# Mutations in a minibinder against a DUF4180 domain

An arginine stood on a target helix between a leucine and an alanine, offering both a positive charge and a long stem for packing. It belonged to a DUF4180 domain-containing protein from Treponemataceae, addressed here with an 84-residue minibinder. All structures and binding outcomes described were computed, not measured.

Target sequence: METREFNIQGIRILEILDEDLILNGPQDLLDIVSDYSIKRIVFRKEQITGDFFDLSTGLAGEILQKASNYKLYIGIVGDFENLESKSLRDFIWESNQTRQIVFKKTVKEVLRAFVK

Starting binder: SEEERREDQAFLLLLGFIVKAEELAERGVDLGDPEGRELLRELLRELVREVARELGISPERAREMVRRQMRKFREQAEEERRRQ

Modelled complex:
């Protein structure tokens, strides 16, 4: 799997570069964490199953629960402006405040969120 | 491009400075008082030296790059607050 690692004063961060990877559920997240031993992971929006962004599936909640339990931090890079679903917009806004999962336009913005 | 790589490298070094500053605050240093501000100035001088060394540029150019990165960092933080 193609990746890039950042190390910012001992804070290790893994960016997933493999365009074919799709995160389909909490186990996929845990497998990546186990394989790389890194707890801060950056995905692109296109690497996340669409079910995550449909809040009625419960998948976002499942992933958030696992991230909380295992002290994992997730960044999702993409365009999150002009989303039609108000509940999704509210979820993203709230998620960016708590920072367990952050939604940002660029990798640099995710990195900044991870070190604060 | 080469300039873009330098900007990215300077950005990563600035994040290192942010981590060091946060560590001081976590240890109870008040970064807003005179002693805390002096410690921040020391960290900033170290950042400038590190940028100059890592990028192979003069200290003056390194200071300019650090100022630009700090300004971008501030502007991005302000823009994010406005969107909320």

The binder's first helix met a largely nonpolar target patch formed by Phe6, Ile8 and Ile11 on strands and Leu111 and Val115 on a helix. Its third helix ran past that arginine, Arg112. Each step mutated the template, meaning the best binder so far.

## Lys20Arg/Glu22Met/Ala77Ile

Lys20Arg/Glu22Met/Ala77Ile brought a large predicted loss. In the first helix, Lys20 had rested against target Gln9 and Glu22 had grazed target Val115; in the third, Ala77 had brushed target Arg112. The variant could not be placed reliably, and these modest contacts did not explain why.

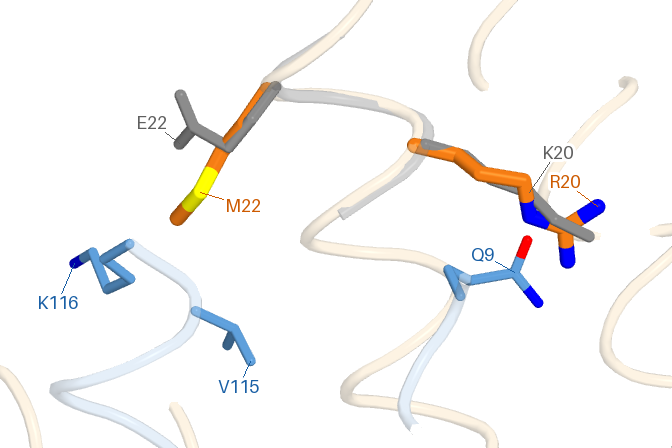
Glu22Met and Lys20Arg overlaid on the template pose near Gln9, Val115 and Lys116, with old side chains gray, new ones orange and target residues blue. Throughout, dashed lines are the polar contacts of just the one model drawn; the discussion ignores those that don't recur across predictions.

## Asp8Pro/Glu80Asp

Computed binding went down sharply with Asp8Pro/Glu80Asp. Binder Asp8 had formed a salt bridge with target Lys108, and Glu80 with target Lys104 and Arg112. No dependable complex emerged. Proline removed a charge and may have distorted the first helix, while the shorter aspartate may have fallen short of its partners.

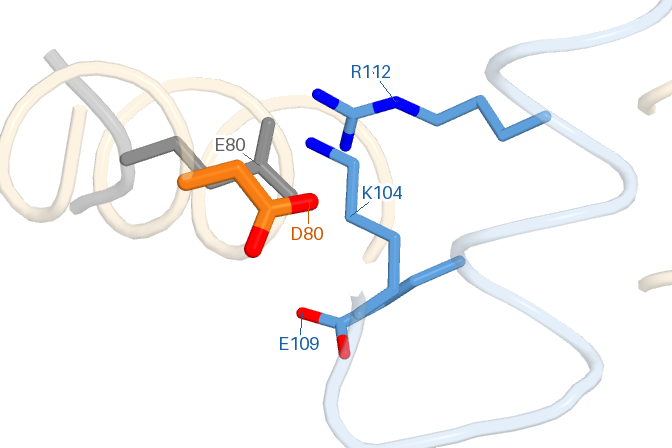
Glu80Asp on the template pose, with target Lys104, Glu109 and Arg112.

## Leu15Val/Gln76Met/Arg83His

Leu15Val/Gln76Met/Arg83His ranked far lower, with no credible placement. Binder Leu15 had nestled among target Ile8, Leu111, Arg112 and Val115, whereas Gln76 and Arg83 in the third helix had only skimmed the target. Valine plausibly underfilled the central site, although its effect was not isolated.

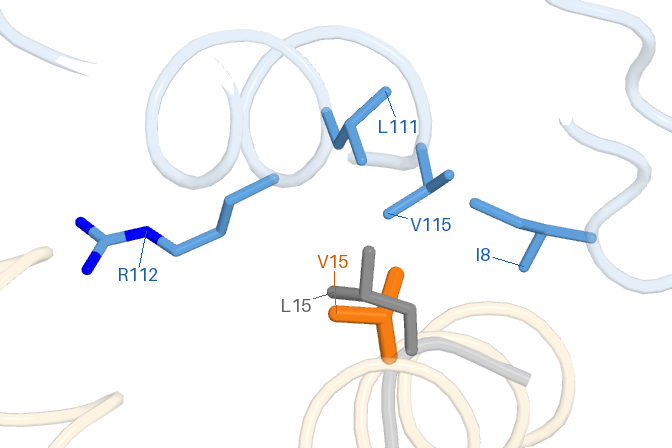
Leu15Val on the template pose, amid target Ile8, Leu111, Arg112 and Val115.

## Lys72Leu/Phe73His

Lys72Leu/Phe73His came out ahead in the prediction and became the template. In the third helix, Phe73 had leaned on target Arg112 and hydrogen-bonded to it through backbone. His73 retained packing and a hydrogen bond, and its polar ring may have suited the arginine better. Neither residue at position 72 touched the target steadily, and binder Gln84 lost its packing against target Trp93.

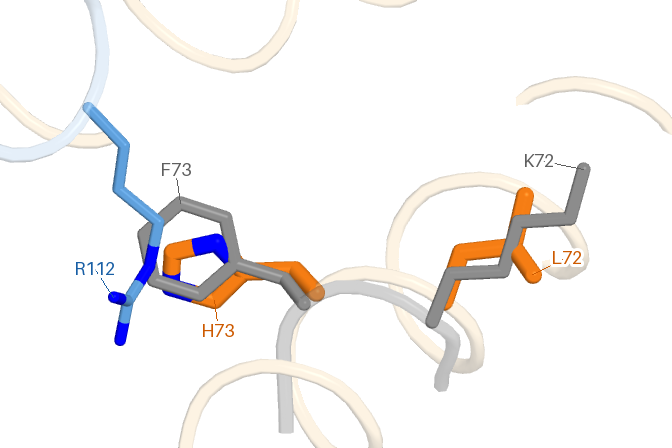
Phe73His and Lys72Leu with target Arg112.

## Phe11Trp/Leu12Phe/Gln76Asn

A large predicted loss followed Phe11Trp/Leu12Phe/Gln76Asn. Binder Phe11 had lain against target Lys108 and Leu111, Leu12 against target Phe6, and Gln76, in this template, against target Arg112. The new arrangement was uncertain, but larger neighbouring rings may have crowded the first helix's contact face.

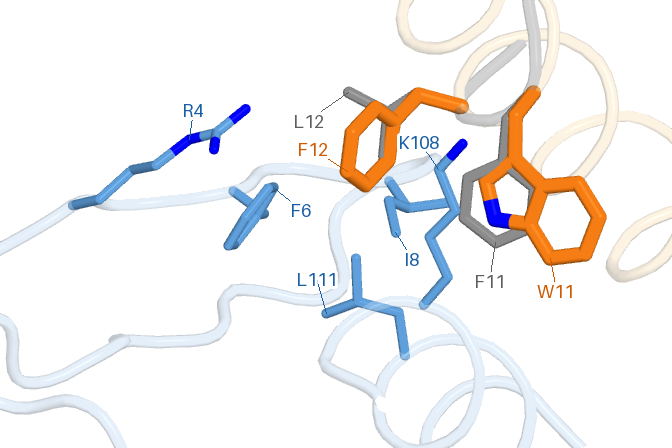
Leu12Phe and Phe11Trp on the template pose, near target Phe6, Ile8, Lys108 and Leu111.

## Gly16Phe/Lys20Arg/Glu80Leu

Gly16Phe/Lys20Arg/Glu80Leu fell far behind in the prediction and yielded no trustworthy pose. Binder Gly16 had sat just against target Ile8 and Gln9, perhaps leaving no room for a ring. Leucine could not replace the salt bridge from Glu80 to target Lys104, and Lys20, beside target Gln9, was also altered.

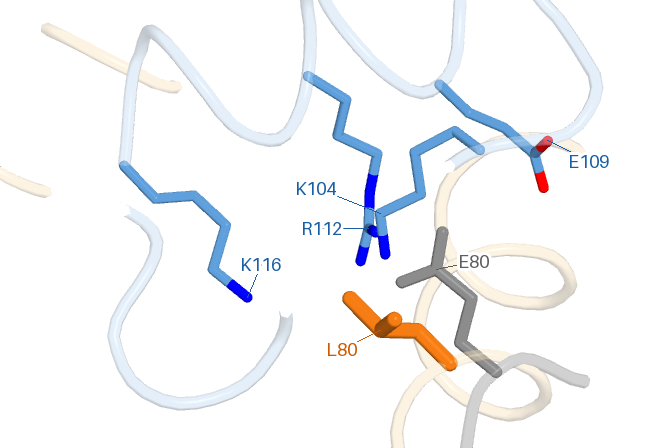
Glu80Leu on the template pose, with target Lys104, Glu109, Arg112 and Lys116.

## Val19Pro/His73Phe

With Val19Pro/His73Phe, computed binding dropped steeply and the placement became unreliable. Binder Val19 had fitted against target Gln9, Ile11 and Val115, and proline there probably disturbed the first helix. Reverting His73, a partner of target Arg112, seemed the lesser suspect, since the starting binder had accommodated phenylalanine.

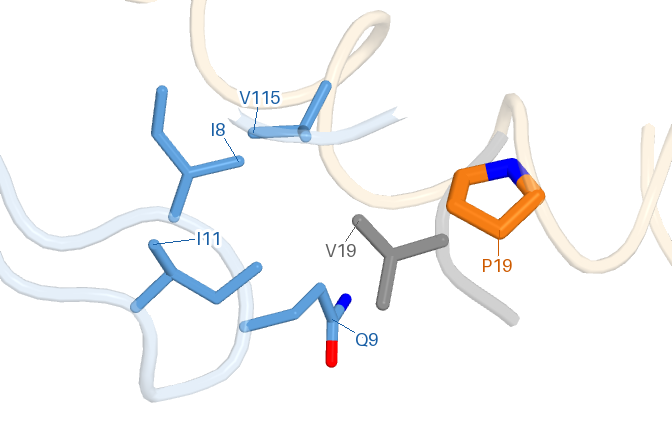
Val19Pro with target Ile8, Gln9, Ile11 and Val115.

## Val19Ala/Lys20Ile/Gln76Asn

Val19Ala/Lys20Ile/Gln76Asn also ranked far lower, without a settled pose. Alanine suits a helix but offered less surface to target Ile11 and Val115. Binder Lys20 and Gln76, which had touched target Gln9 and Arg112 respectively, were shortened too, so the loss may have reflected thinner packing along both helices.

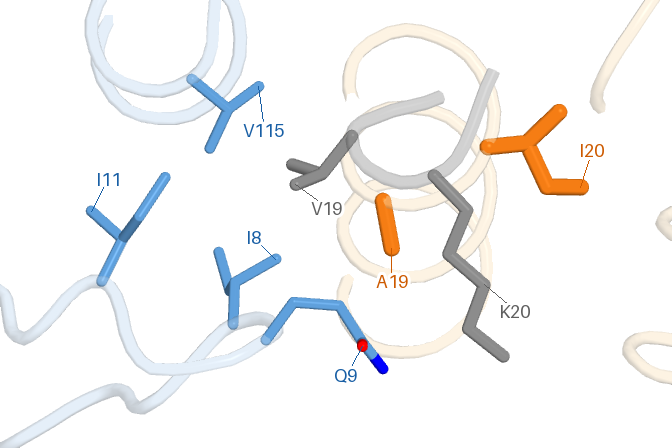
Val19Ala and Lys20Ile on the template pose, near target Ile8, Gln9, Ile11 and Val115.

## Phe11Gln/Glu80Lys

The predicted loss from Phe11Gln/Glu80Lys was large. A polar amide replaced the ring that had covered target Lys108 and Leu111, and a positive charge replaced the acidic partner of target Lys104. Either poorer packing or repulsion could explain why no convincing complex appeared.

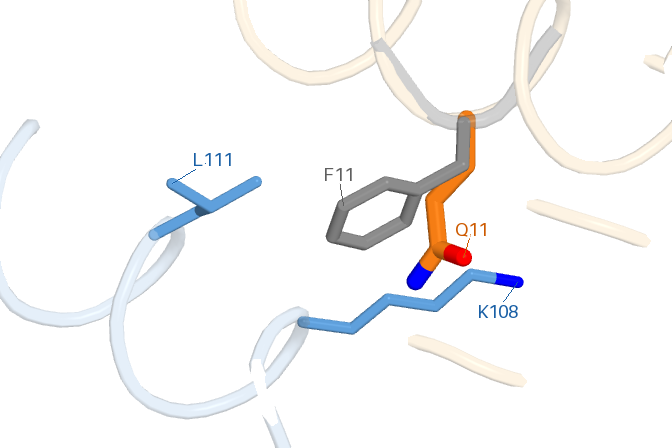
Phe11Gln on the template pose, with target Lys108 and Leu111.

## Phe11Leu/Leu12Pro/Glu80Lys

Phe11Leu/Leu12Pro/Glu80Lys came out far behind in the prediction, its position unresolved. Leucine kept binder position 11 nonpolar, but proline entered the first helix where Leu12 had met target Phe6, and the charge facing target Lys104 was again reversed. Whether leucine alone would serve remained unknown.

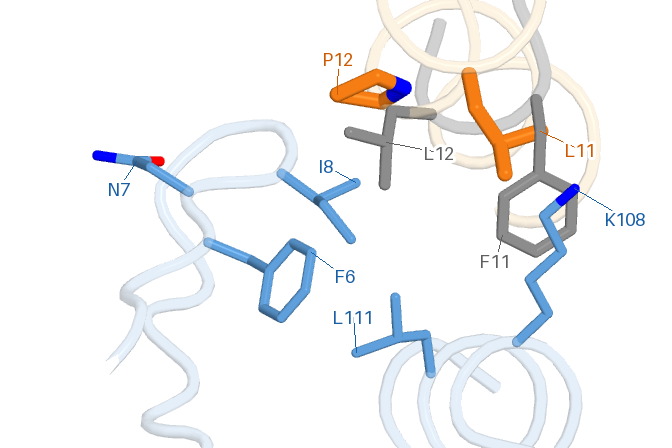
Leu12Pro and Phe11Leu on the template pose, near target Phe6, Ile8, Lys108 and Leu111.

## Gln76Phe/Glu79Arg/Arg83Glu

Computed binding went up with Gln76Phe/Glu79Arg/Arg83Glu, and these third-helix mutations were carried forward. Whereas Gln76 had rested only on target Arg112, Phe76 spread across Lys104, Glu109, Arg112 and Ala113, its ring suiting the nonpolar stems of the charged residues. Positions 79 and 83 had lacked stable contacts; Arg79 now formed a salt bridge with target Glu109, and Glu83 a backbone hydrogen bond with target Trp93. Any of these could have contributed.

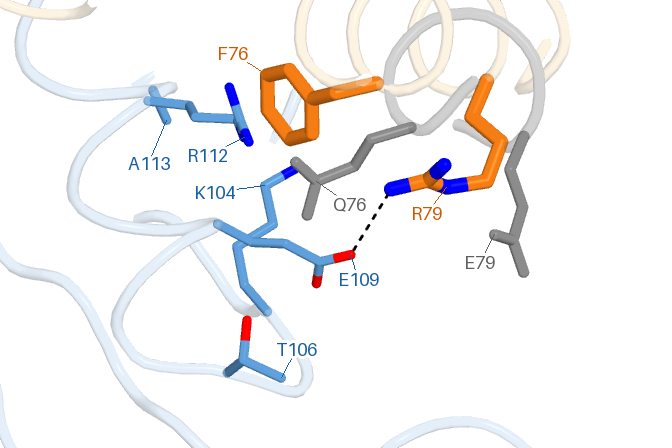
Gln76Phe and Glu79Arg with target Lys104, Thr106, Glu109, Arg112 and Ala113.

## Val19Asp/Arg74Leu/Glu83Arg

Val19Asp/Arg74Leu/Glu83Arg produced a large predicted loss and no reliable complex. Aspartate put a charge where valine had met target Ile11 and Val115, a likely cost in nonpolar surroundings. Binder Arg74 had made no lasting contact, and reverting Glu83 may have disturbed its hydrogen bond with target Trp93.

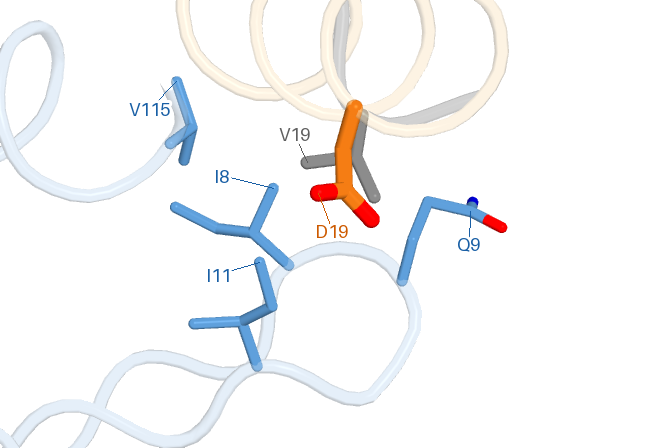
Val19Asp on the template pose, near target Ile8, Gln9, Ile11 and Val115.

## Phe11His/Leu14Ala/Arg79Leu

Phe11His/Leu14Ala/Arg79Leu ranked far below the template and could not be positioned with confidence. Binder Phe11 had by now touched target Arg112 as well as Lys108 and Leu111, and histidine offered a smaller, more polar ring. Neighbouring Leu14 had only grazed Arg112, while replacing Arg79 removed the charge paired with target Glu109.

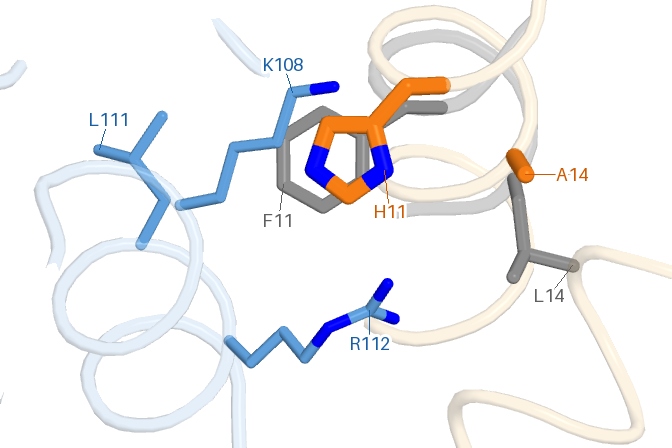
Phe11His and Leu14Ala on the template pose, with target Lys108, Leu111 and Arg112.

## Phe11Asn/Phe76Ala

Computed binding fell heavily with Phe11Asn/Phe76Ala, leaving no dependable pose. The binder's phenylalanines had both touched target Arg112, one from each contacting helix. Their small replacements probably left much of the surrounding surface uncovered, though the loss could not be apportioned between them.

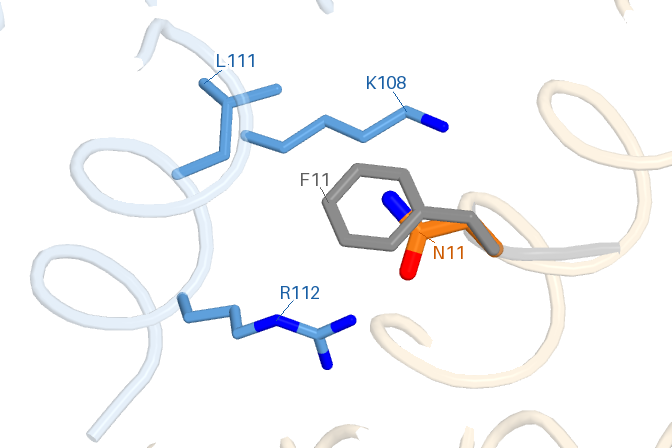
Phe11Asn on the template pose, with target Lys108, Leu111 and Arg112.

## Leu15Arg/Arg79Gly/Gln84Asn

For Leu15Arg/Arg79Gly/Gln84Asn, the prediction was a large loss with no secure placement. Arginine brought a presumably unwelcome charge to the site lined by target Ile8, Leu111 and Val115, beside positive Arg112. Glycine gave up the salt bridge to target Glu109, while the binder's terminal Gln84 had scarcely reached target Trp93.

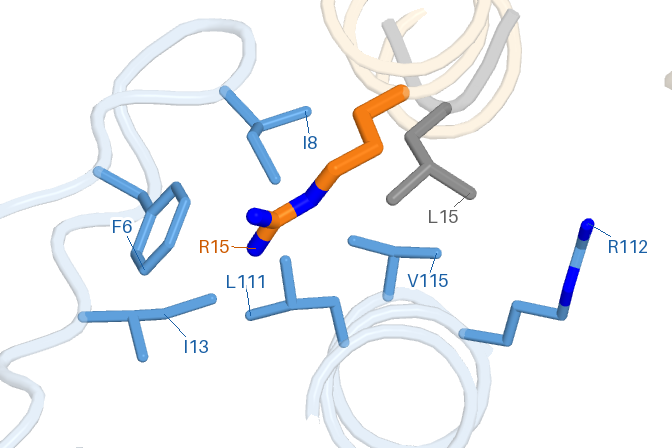
Leu15Arg on the template pose, among target Phe6, Ile8, Ile13, Leu111, Arg112 and Val115.

## Glu23Gln/Phe76Leu/Arg79Gly

Glu23Gln/Phe76Leu/Arg79Gly came out behind in the prediction. Leu76 kept target Glu109 and Arg112 but lost Lys104 and Ala113, Gly79 made no salt bridge, and position 23 lost its faint touch on target Gln9. Elsewhere, binder Phe11 parted from target Leu111 and Arg112, and Val19 from Ile11. New contacts from binder Leu12, Leu72 and Glu80 to target Ile8, Lys108 and Arg112, respectively, apparently did not compensate.

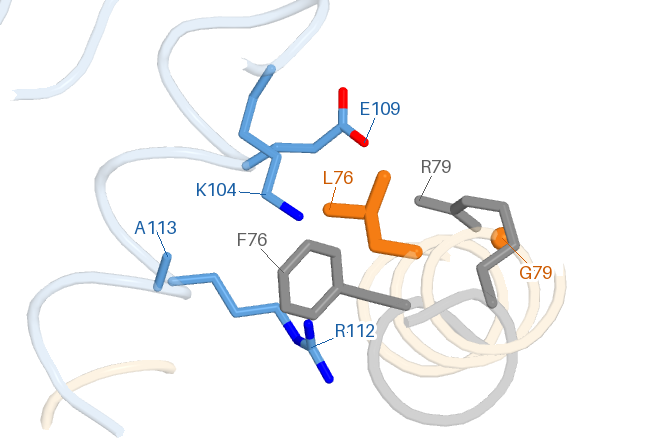
Phe76Leu and Arg79Gly with target Lys104, Glu109, Arg112 and Ala113.

## Arg6Leu/Ile18Val/Ala77Glu

Arg6Leu/Ile18Val/Ala77Glu gave a predicted gain and was retained. In the first helix, Val18 settled against target Val115, which the larger isoleucine had only brushed. In the third, Glu77 formed a salt bridge with target Lys116, where alanine had made no stable contact. Position 6 had no steady target partner before or after. Closer packing and charge pairing were both plausible causes.

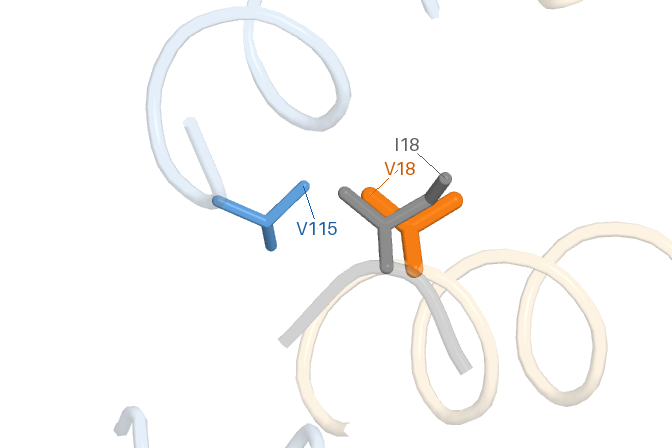
Ile18Val with target Val115.

## The resulting binder and the target's preferences

That variant was the best overall and ranked far above the start, with a confidently predicted interface. It carried Arg6Leu/Ile18Val/Lys72Leu/Phe73His/Gln76Phe/Ala77Glu/Glu79Arg/Arg83Glu.

Final binder: SEEERLEDQAFLLLLGFVVKAEELAERGVDLGDPEGRELLRELLRELVREVARELGISPERAREMVRRQMRLHREFEERERREQ

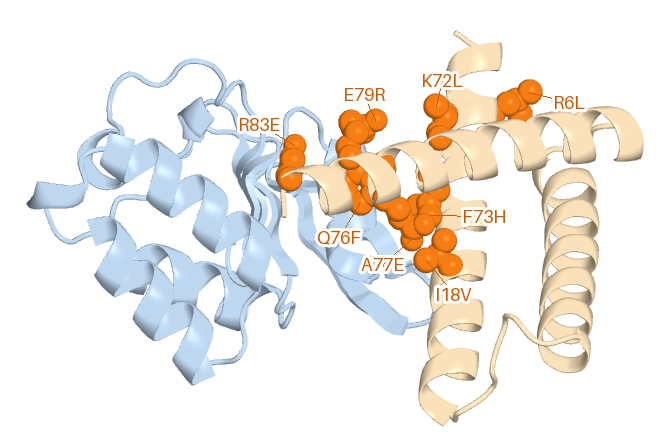
The final complex, with the target pale blue, the binder pale orange and side chains differing from the start as orange spheres.

The predictions favored a nonpolar face on the binder's first helix: Phe11 against target Lys108, Leu111 and Arg112, Leu12 against Phe6, Leu15 between Ile8 and Val115, and valines at 18 and 19 against Val115. On the third helix they favored a hydrogen-bonding histidine at 73 and a broad aromatic ring at 76, both beside target Arg112.

Around this core, the preferred design matched the target's charges. Binder Asp8 paired with Lys108, Glu22 and Glu77 with Lys116, Arg79 with Glu109, and Glu80 with Arg99 and Lys104, while Glu83 hydrogen-bonded through backbone to Trp93.

Because mutations always came in groups, the cautions were inferences. The predictions argued against proline in the first helix, polar or charged side chains at binder positions 11, 15 and 19, added bulk at 11, 12 and 16, smaller residues at 15, 19 and 76, and replacing Arg79 or Glu80.